Nanobody recognition of an SHSP domain-containing protein from Linum tenue

The target is a protein from Linum tenue that contains a small heat shock protein (SHSP) domain, and the sequence used here may be only one domain of it. The binder is a nanobody of 113 residues, numbered sequentially rather than by an antibody scheme.

Target sequence: MVFFPNGTTEAEFANILNRNRGAIALSGAASMQRIGSGIGQMNIGESDGFYIFRVSLPGVSGSDDSFSCVVDPTGMVEMQGVSTTGEQVVEKPPQVFFMETRNLCPPGPFSIKFRLPGPVLPYQLRSSFVDGMFEGIVRRNS

Starting nanobody: QVQLQESGGGLVQAGGSLRLSCAASGNPFAFLEMGWYRQAPGKEREFVAAIYSGDIIDYADSVKGRFTISRDNAKNTVYLQMNSLKPEDTAVYYCASNFGKYWGQGTQVTVSS

The predicted pose of the binder on its target:
Amino acid sequence: MVFFPNGTTEAEFANILNRNRGAIALSGAASMQRIGSGIGQMNIGESDGFYIFRVSLPGVSGSDDSFSCVVDPTGMVEMQGVSTTGEQVVEKPPQVFFMETRNLCPPGPFSIKFRLPGPVLPYQLRSSFVDGMFEGIVRRNS
Amino acid sequence: QVQLQESGGGLVQAGGSLRLSCAASGNPFAFLEMGWYRQAPGKEREFVAAIYSGDIIDYADSVKGRFTISRDNAKNTVYLQMNSLKPEDTAVYYCASNFGKYWGQGTQVTVSS
Repeated sequence: MVFFPNGTTEAEFANILNRNRGAIALSGAASMQRIGSGIGQMNIGESDGFYIFRVSLPGVSGSDDSFSCVVDPTGMVEMQGVSTTGEQVVEKPPQVFFMETRNLCPPGPFSIKFRLPGPVLPYQLRSSFVDGMFEGIVRRNS
Repeated sequence: QVQLQESGGGLVQAGGSLRLSCAASGNPFAFLEMGWYRQAPGKEREFVAAIYSGDIIDYADSVKGRFTISRDNAKNTVYLQMNSLKPEDTAVYYCASNFGKYWGQGTQVTVSS
């Protein structure tokens, strides 16, 4: 059963959320980026002999049971993990909260695939997963 | 829990063939890359073959043309077909996933002259 606030239509509820959204103020580095889910946005860089990639994965656990990243010899990167941030119902006993917005990534498994600019040596991938960011550095093959 | 179980090892004469199997179970995220490694007595473990998503395949030079890696996604099983076996192929063969994040217990392959 889906509930809306007393006497409120779905359209009216959306208008209430939009008014509250207009109260968001961003400054400094935060003003230089788009507002959105944040999962899967990435930067790719290169230097002599290497590629680096950094992928935003807020709310994704880096544990071995819930996240993996591999790179194949052609430079294709595949990431698989589980998002936990966009739940519509959050239980904090004795309270239960029903989310009024859907701006976070929906919970559940996800896959991200992208290609680096060229072929690589996959066994020389070095990686870290800190503060919601996955970083990979991999040696180029040629 | 991620588990890799090898089977199919044994004793074979030079020039013969064996097919190794690696049954994988657990979180499918652990199997984006699957590979075979081997370790001969007194030597370090060495790479043999790997299969990636999209069926991209890589082989060590020493086995190229003789060994074939393949995958059956319906059975979560990776195979290593080993043909034209030589005594220097004698080793314990290990299945591994995600560049050695997970390992099987190994299966002995012995090639007699």

The site on the target is a strand surface carrying S68, V70, V71, D72, E78 and Q80, bordered by loops that present the acidic pair D64 and D65 and the rings of P73, P122 and Y123. In the starting complex, the binder's CDR1 lies over target S68 and Q80, CDR2 covers target D72 and P73, and CDR3 reaches from target D64 to Y123. Binder framework residues Y37 and F47 also rest against target Y123.

All structures and binding changes described here are computational predictions, not observations. Each design is made by substituting binder residues in the running best, which is initially the starting nanobody.

1. For binding to the target, F29L/E33D/Y52R is predicted to be strongly detrimental. In the starting binder, F29 of CDR1 lies against target S66, Q80, G81 and V82, Y52 of CDR2 covers target D72, P73 and P122, and E33 makes only glancing contact. The variant cannot be placed reliably on the target. Removing two packed rings at once is a plausible cause, though their effects cannot be separated.

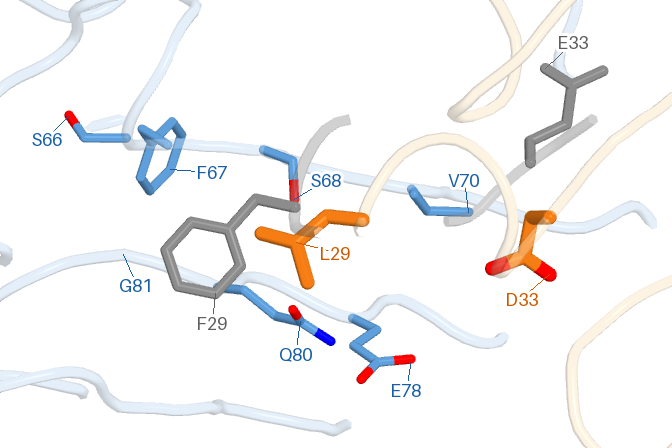
F29L and E33D near target S66, S68, V70 and Q80, with old side chains in gray, new ones in orange and target residues in blue. Here and below, any dashes link polar atoms that lie close in one sampled model; the text counts only contacts that most of the models share.

2. Relative to the running best, F29Y/L32R/S53G makes the nanobody a much poorer predicted binder. Binder L32 originally sits on target S68, V70, E78 and Q80, and binder S53 hydrogen-bonds to that same E78. Glycine removes the serine hydroxyl, while positions 29 and 32 become larger and more polar. No dependable bound arrangement emerges to show which change matters.

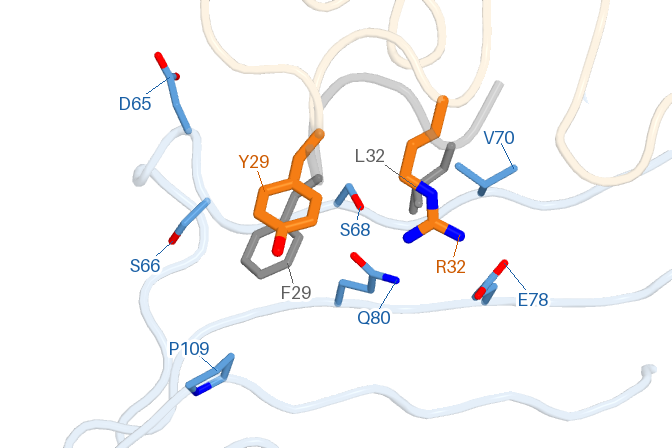
F29Y and L32R beside target S66, S68, V70, E78 and Q80.

3. The CDR3 substitutions F99Y/K101R/Y102D compromise predicted affinity. Beforehand, binder F99 contacts target V70, P122 and Y123, while binder K101 forms a salt bridge with target D64 and binder Y102 bonds to its backbone. The new complex is uncertain, but an aspartate so near this acidic loop may be repelled.

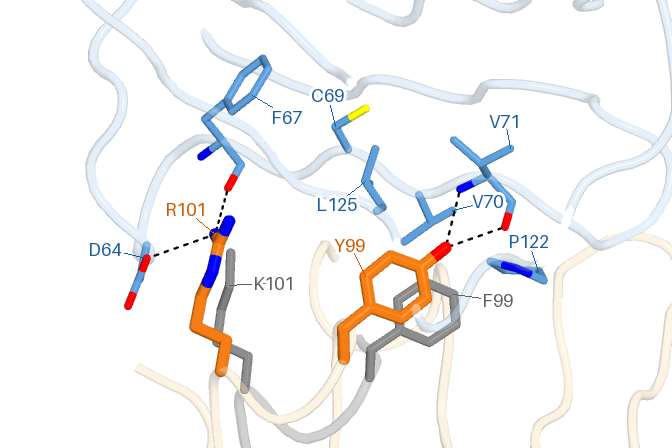
F99Y and K101R with target D64, F67, V70, V71 and P122.

4. Within the binding region, L32I/Y52R strongly disfavors modelled binding. Isoleucine moves the branch point of a side chain resting on the target's strands, and arginine replaces the ring that covers target P73 and P122. The model finds no convincing fit, so nothing suggests that pairing arginine with nearby target D72 would repay the lost packing.

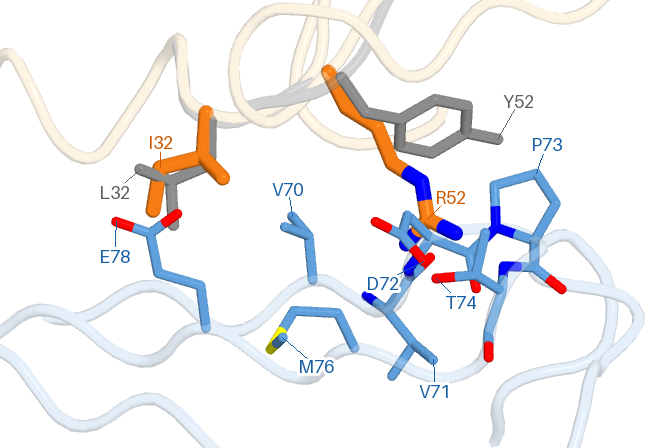
L32I and Y52R, with the variant laid onto the earlier design's pose, near target V70, D72, P73 and E78.

5. Given E33H/N98G/F99N, the model expects essentially unaltered binding. Binder H33 now lies along target V70, V71 and D72 and bonds to the V71 backbone. Binder N99 replaces an aromatic ring with an amide that hydrogen-bonds to the backbone of target V71 and P122. However, G98 gives up the asparagine's bond to target S68, and binder F29 loses its backbone bond to that serine. Gains and losses appear to cancel, and the starting nanobody remains the running best.

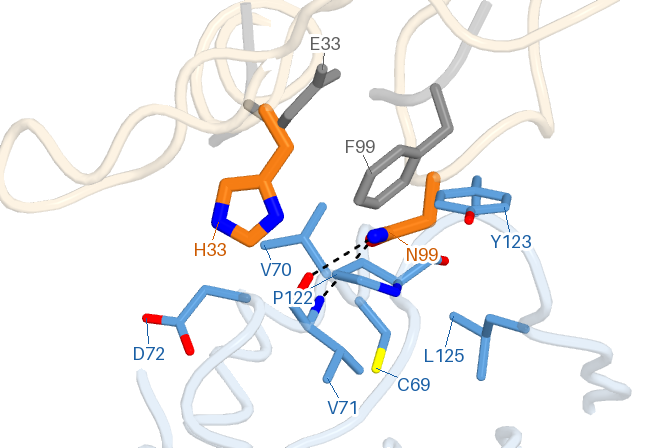
F99N and E33H with target V70, V71, D72, P122 and L125.

6. Against the target, the A30S/L32K/F99Q variant is predicted to perform better than the running best. Binder Q99 keeps contact with target V70 and hydrogen-bonds to the backbone of target V71 and P122, which a phenylalanine side chain cannot do. Binder S30 adds a bond to the backbone of target D65, whereas K32 sits more loosely than the leucine did. The new bonds may outweigh the lost packing and a lost bond from binder S53 to target E78. All three substitutions are carried forward.

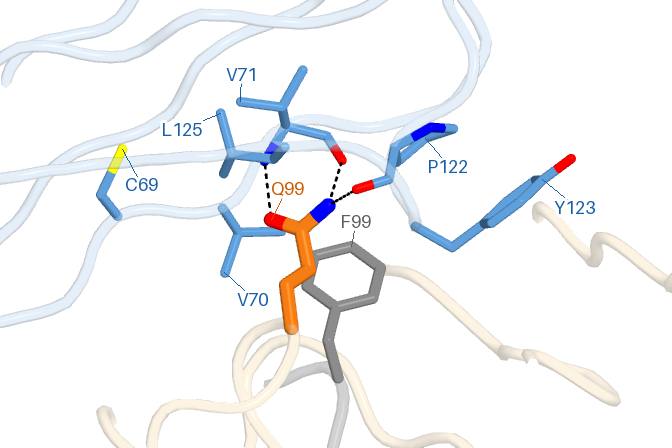
F99Q among target V70, V71, P122 and Y123.

7. For predicted binding, E33L/Y52M/Q99F is highly detrimental. All three binder positions touch target V70 in the running best, and Y52 extends to target P73 and P122. Although the variant's placement is unresolved, phenylalanine cannot supply the glutamine's bonds to the target backbone, and methionine lacks the tyrosine's flat face. Simply making this region more hydrophobic seems insufficient.

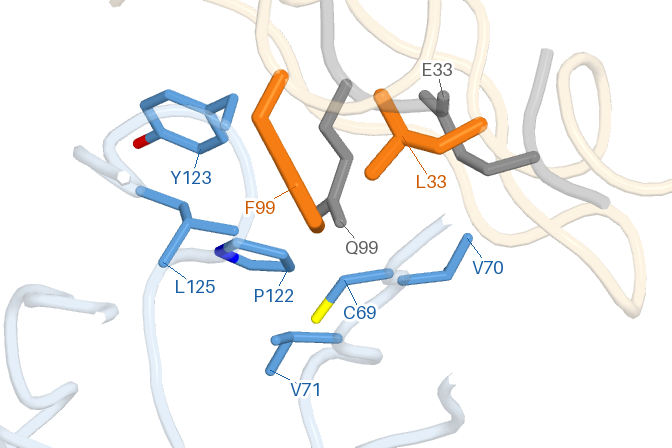
Q99F and E33L near target V70, V71, P122 and Y123.

8. Compared with the running best, K32Y/E33G/Y102L gives a poorer binder in the model. Binder Y32 only grazes the strands despite its size, and G33 surrenders most of the contact with target V70. Binder Y102 had been hydrogen-bonded to target D65, while leucine finds no lasting partner. Bonds from binder S30, Q99 and K101 to the target backbone also disappear, suggesting a loosening beyond the substituted positions.

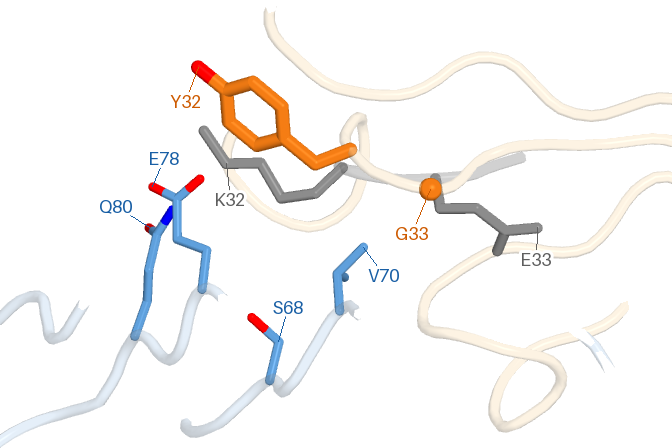
K32Y and E33G with target S68, V70, E78 and Q80.

9. The N27H/D58Y/K101I substitutions lower computed affinity. Binder H27 touches target D65 much as asparagine did, and Y58 in CDR2 extends its contact from target P73 to P122 and Y123. Isoleucine at 101, however, loses the hydrogen bonds that lysine makes to the backbone of target G62, D64 and F67. An ammonium group suits such a cluster of carbonyl oxygens, and its removal may outweigh the added packing.

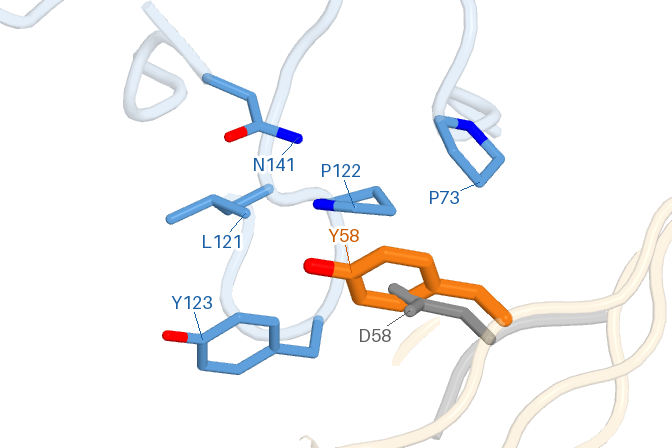
D58Y beside target P73, L121, P122 and Y123.

10. In the binding loops, K32S/Q99R is predicted to disfavor binding heavily. Binder residue 32 makes little contact before or after. Arginine at 99 merely brushes target P122 and L125, without the glutamine's backbone bonds or its packing against target V70 and V71. Binder V2 and N27 also let go of target D65. Arginine can donate hydrogen bonds, but its length and charge probably fit this spot poorly.

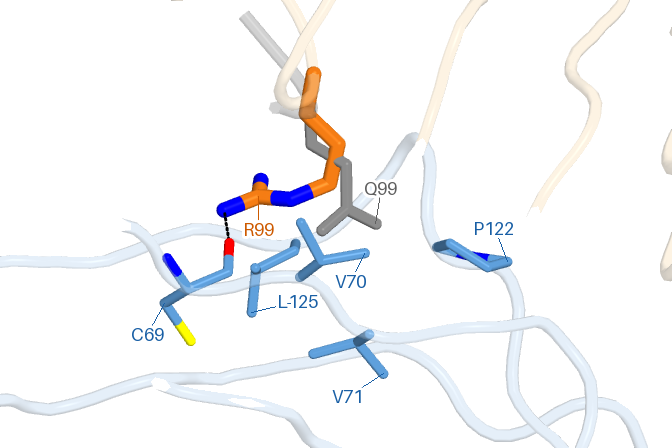
Q99R with target V70, V71, P122 and L125.

11. With S30R/K101T, the model expects diminished binding. Binder R30 lies against target D64 and D65, bonding to the backbone of D64 instead of D65. The short T101 scarcely reaches target D64, and binder V2 and Y102 lose their bonds to target D65. A positive charge supplied from CDR1 apparently does not replace the lysine's hold on this loop.

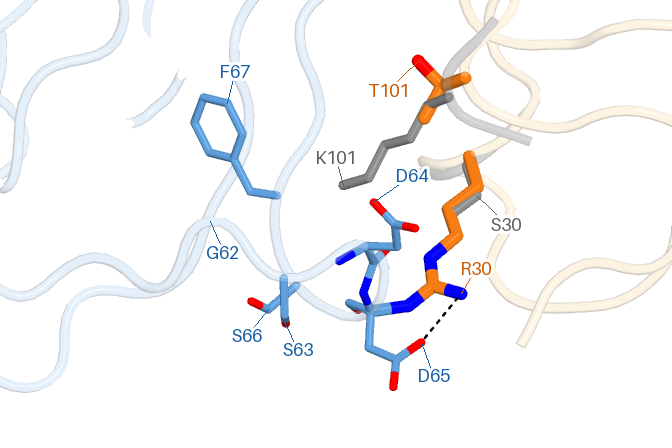
S30R and K101T along the target segment from G62 to F67.

12. The N98R/Q99L/K101E variant performs far worse than the running best in the prediction. It replaces the binder asparagine that rests on target S68, removes the amide that bonds to target V71 and P122, and reverses the charge facing target D64. Any of these could be costly, and there is no trustworthy structure from which to apportion the loss.

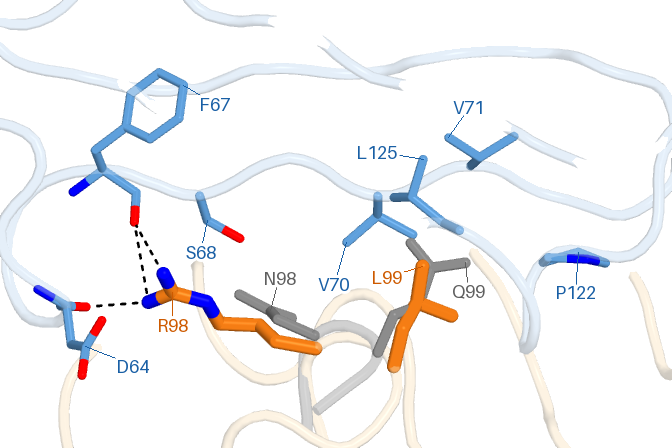
Q99L and N98R near target S68, V70, V71 and P122.

13. For binding to the target, P28I/Y52F/D58Y is predicted to be beneficial. Binder Y58 spreads over target P73, P122 and Y123, as in design 9, but now with K101 intact. Binder F52 keeps most of the tyrosine's contacts and adds target Y123, which also gains packing from binder Y37 and A50 and a hydrogen bond from binder E33. Residue 28 has no persistent contact in either form. Closer enclosure of target Y123 is a likely explanation, and all three substitutions join the running best.

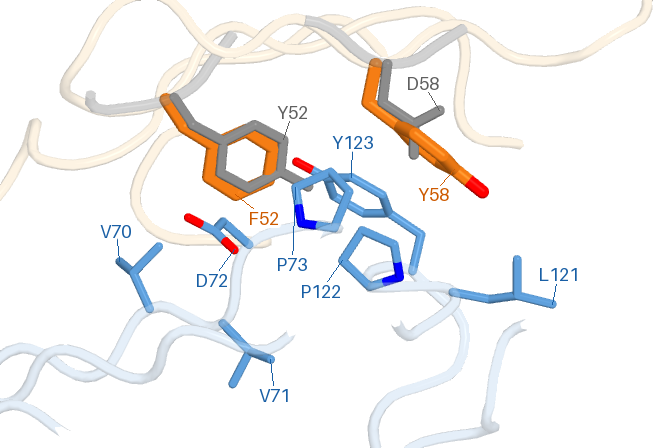
Y52F and D58Y with target V70, D72, P73, P122 and Y123.

14. Relative to the running best, F29L/S30D/F52I yields a weaker predicted binder. Binder D30 trades the serine's hydrogen bond for a negative charge close to target D65. Binder I52 retains target V70 and D72 but no longer reaches P73, P122 or Y123, while L29 still touches target Q80. A salt bridge between binder K32 and target E78 is lost too. Repulsion and reduced packing probably both contribute.

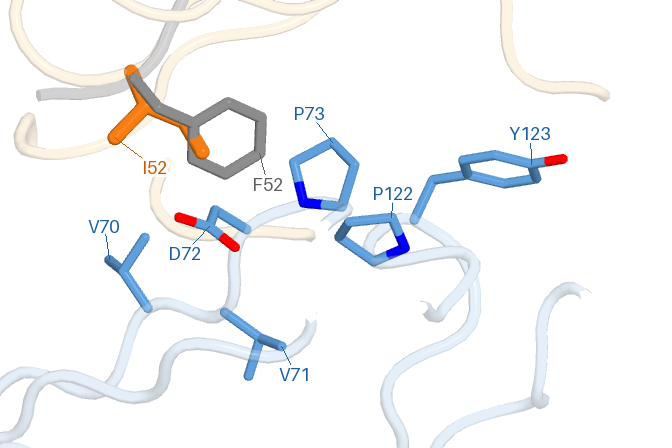
F52I beside target V70, D72, P73, P122 and Y123.

15. The I56F/Q99I pair severely compromises expected affinity. Binder I56 of CDR2 rests on target P73, where phenylalanine would need more room, and isoleucine at 99 has no polar group for the backbone of target V71 and P122. The binding mode is left undetermined, but the result agrees with the other designs that replace Q99.

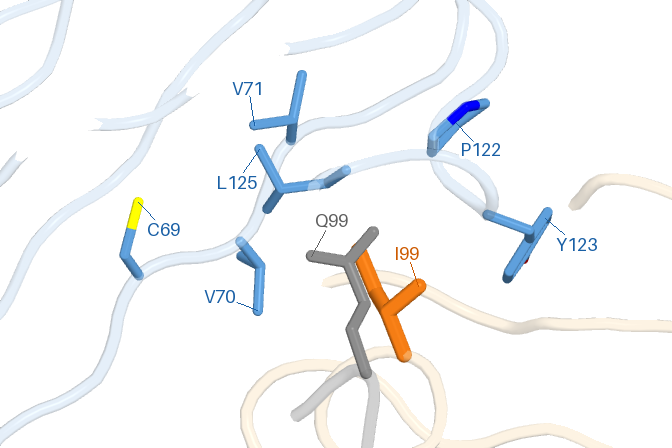
Q99I among target V70, V71, P122 and Y123.

16. Within the binding region, F29L/N98W strongly disfavors computed binding. Binder W98 covers target S68, V70 and Q80, more surface than the asparagine did, but L29 loses the phenylalanine's contact with target Q80. Binder N27 and S30 release target D65, and binder K101 loses its bond to target G62. The bulky indole may win its contacts by displacing neighboring loops.

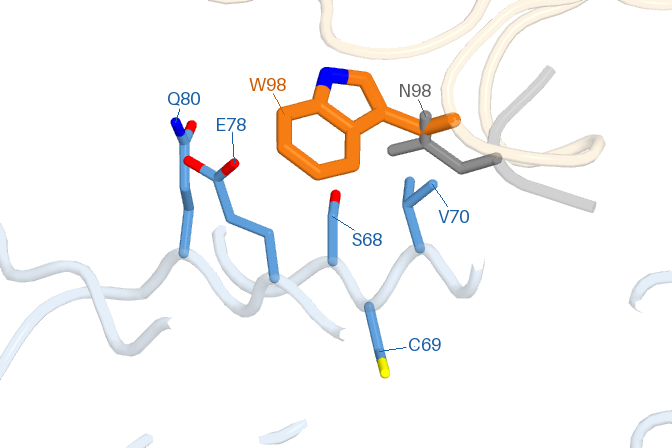
N98W with target S68, V70, E78 and Q80.

17. Given F31I/Y102H, the model expects improved binding. Binder H102 preserves the hydrogen bond to target D65 with a smaller ring, and residue 31 has no stable target contact before or after. CDR1 appears to resettle: binder S30 bonds through its backbone to target Q80 and K32 lies against target V70 and E78, while N27 and S30 leave target D65 and F29 leaves target Q80. These exchanges do not clearly explain the gain. Both substitutions are carried forward.

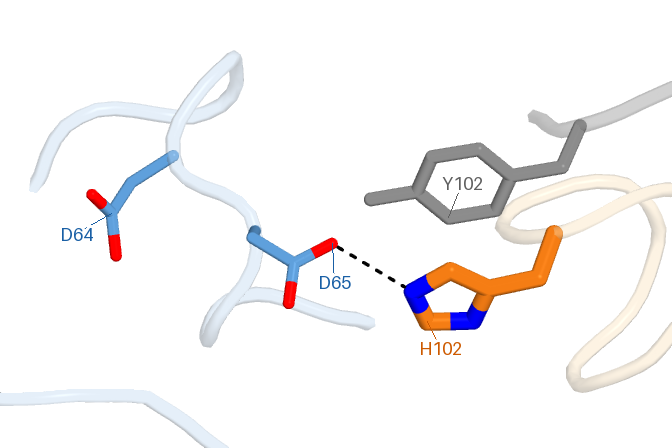
Y102H beside target D64 and D65.

18. Against the target, the F52Y/Y58D variant is predicted to fare worse than the running best. With these starting residues restored, binder positions 52 and 58 both lose target Y123, and position 58 also loses target P122. Because I28 is retained, the comparison supports a contribution from the F52 and Y58 pair, without dividing the credit between them.

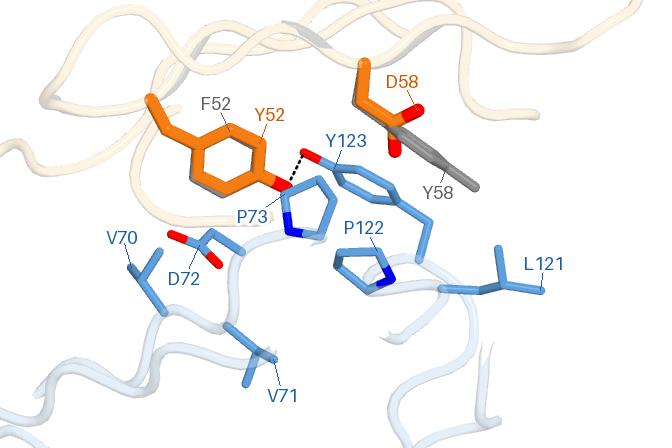
F52Y and Y58D with target V70, D72, P73, P122 and Y123.

The overall best is design 17, which carries P28I/A30S/F31I/L32K/Y52F/D58Y/F99Q/Y102H. It is predicted to bind far better than the starting nanobody, and its interface is modelled with confidence.

Final nanobody: QVQLQESGGGLVQAGGSLRLSCAASGNIFSIKEMGWYRQAPGKEREFVAAIFSGDIIYYADSVKGRFTISRDNAKNTVYLQMNSLKPEDTAVYYCASNQGKHWGQGTQVTVSS

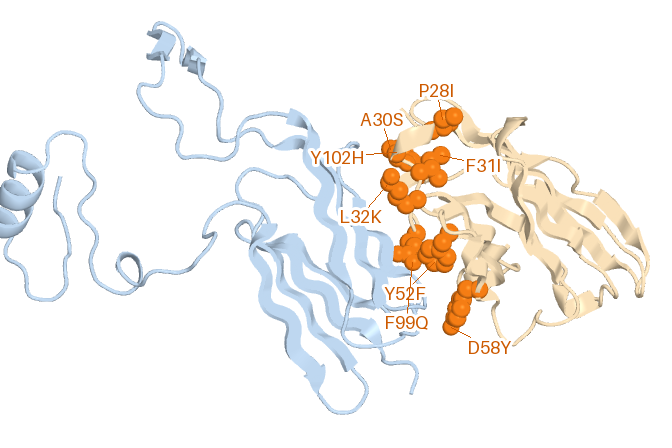
The whole final complex, with the target in pale blue, the binder in pale orange and side chains that differ from the start as orange spheres.

The predictions favor a binder that offers hydrogen bonds to the target's exposed backbone and aromatic surface to its prolines and tyrosine. In CDR3, that means glutamine at 99 for the backbone of target V71, lysine at 101 for the backbone of target G62, D64 and F67, a compact asparagine at 98 beside target S68, and a hydrogen-bonding residue such as histidine at 102 for target D65. In CDR2, they favor F52 and Y58 together over target P73 and Y123, with binder E33, Y37, F47 and A50 also surrounding that tyrosine. In CDR1, the best design pairs S30 with target Q80 and K32 with target E78.

The predictions disfavor acidic residues facing target D64 and D65, hydrophobic residues or arginine at binder position 99, replacement of binder K101, nonaromatic residues at 52 and bulky ones at 98. Every design that replaces binder F29 also loses ground, although the final contacts do not show why. Since substitutions are always made in groups, each single-position preference remains an inference.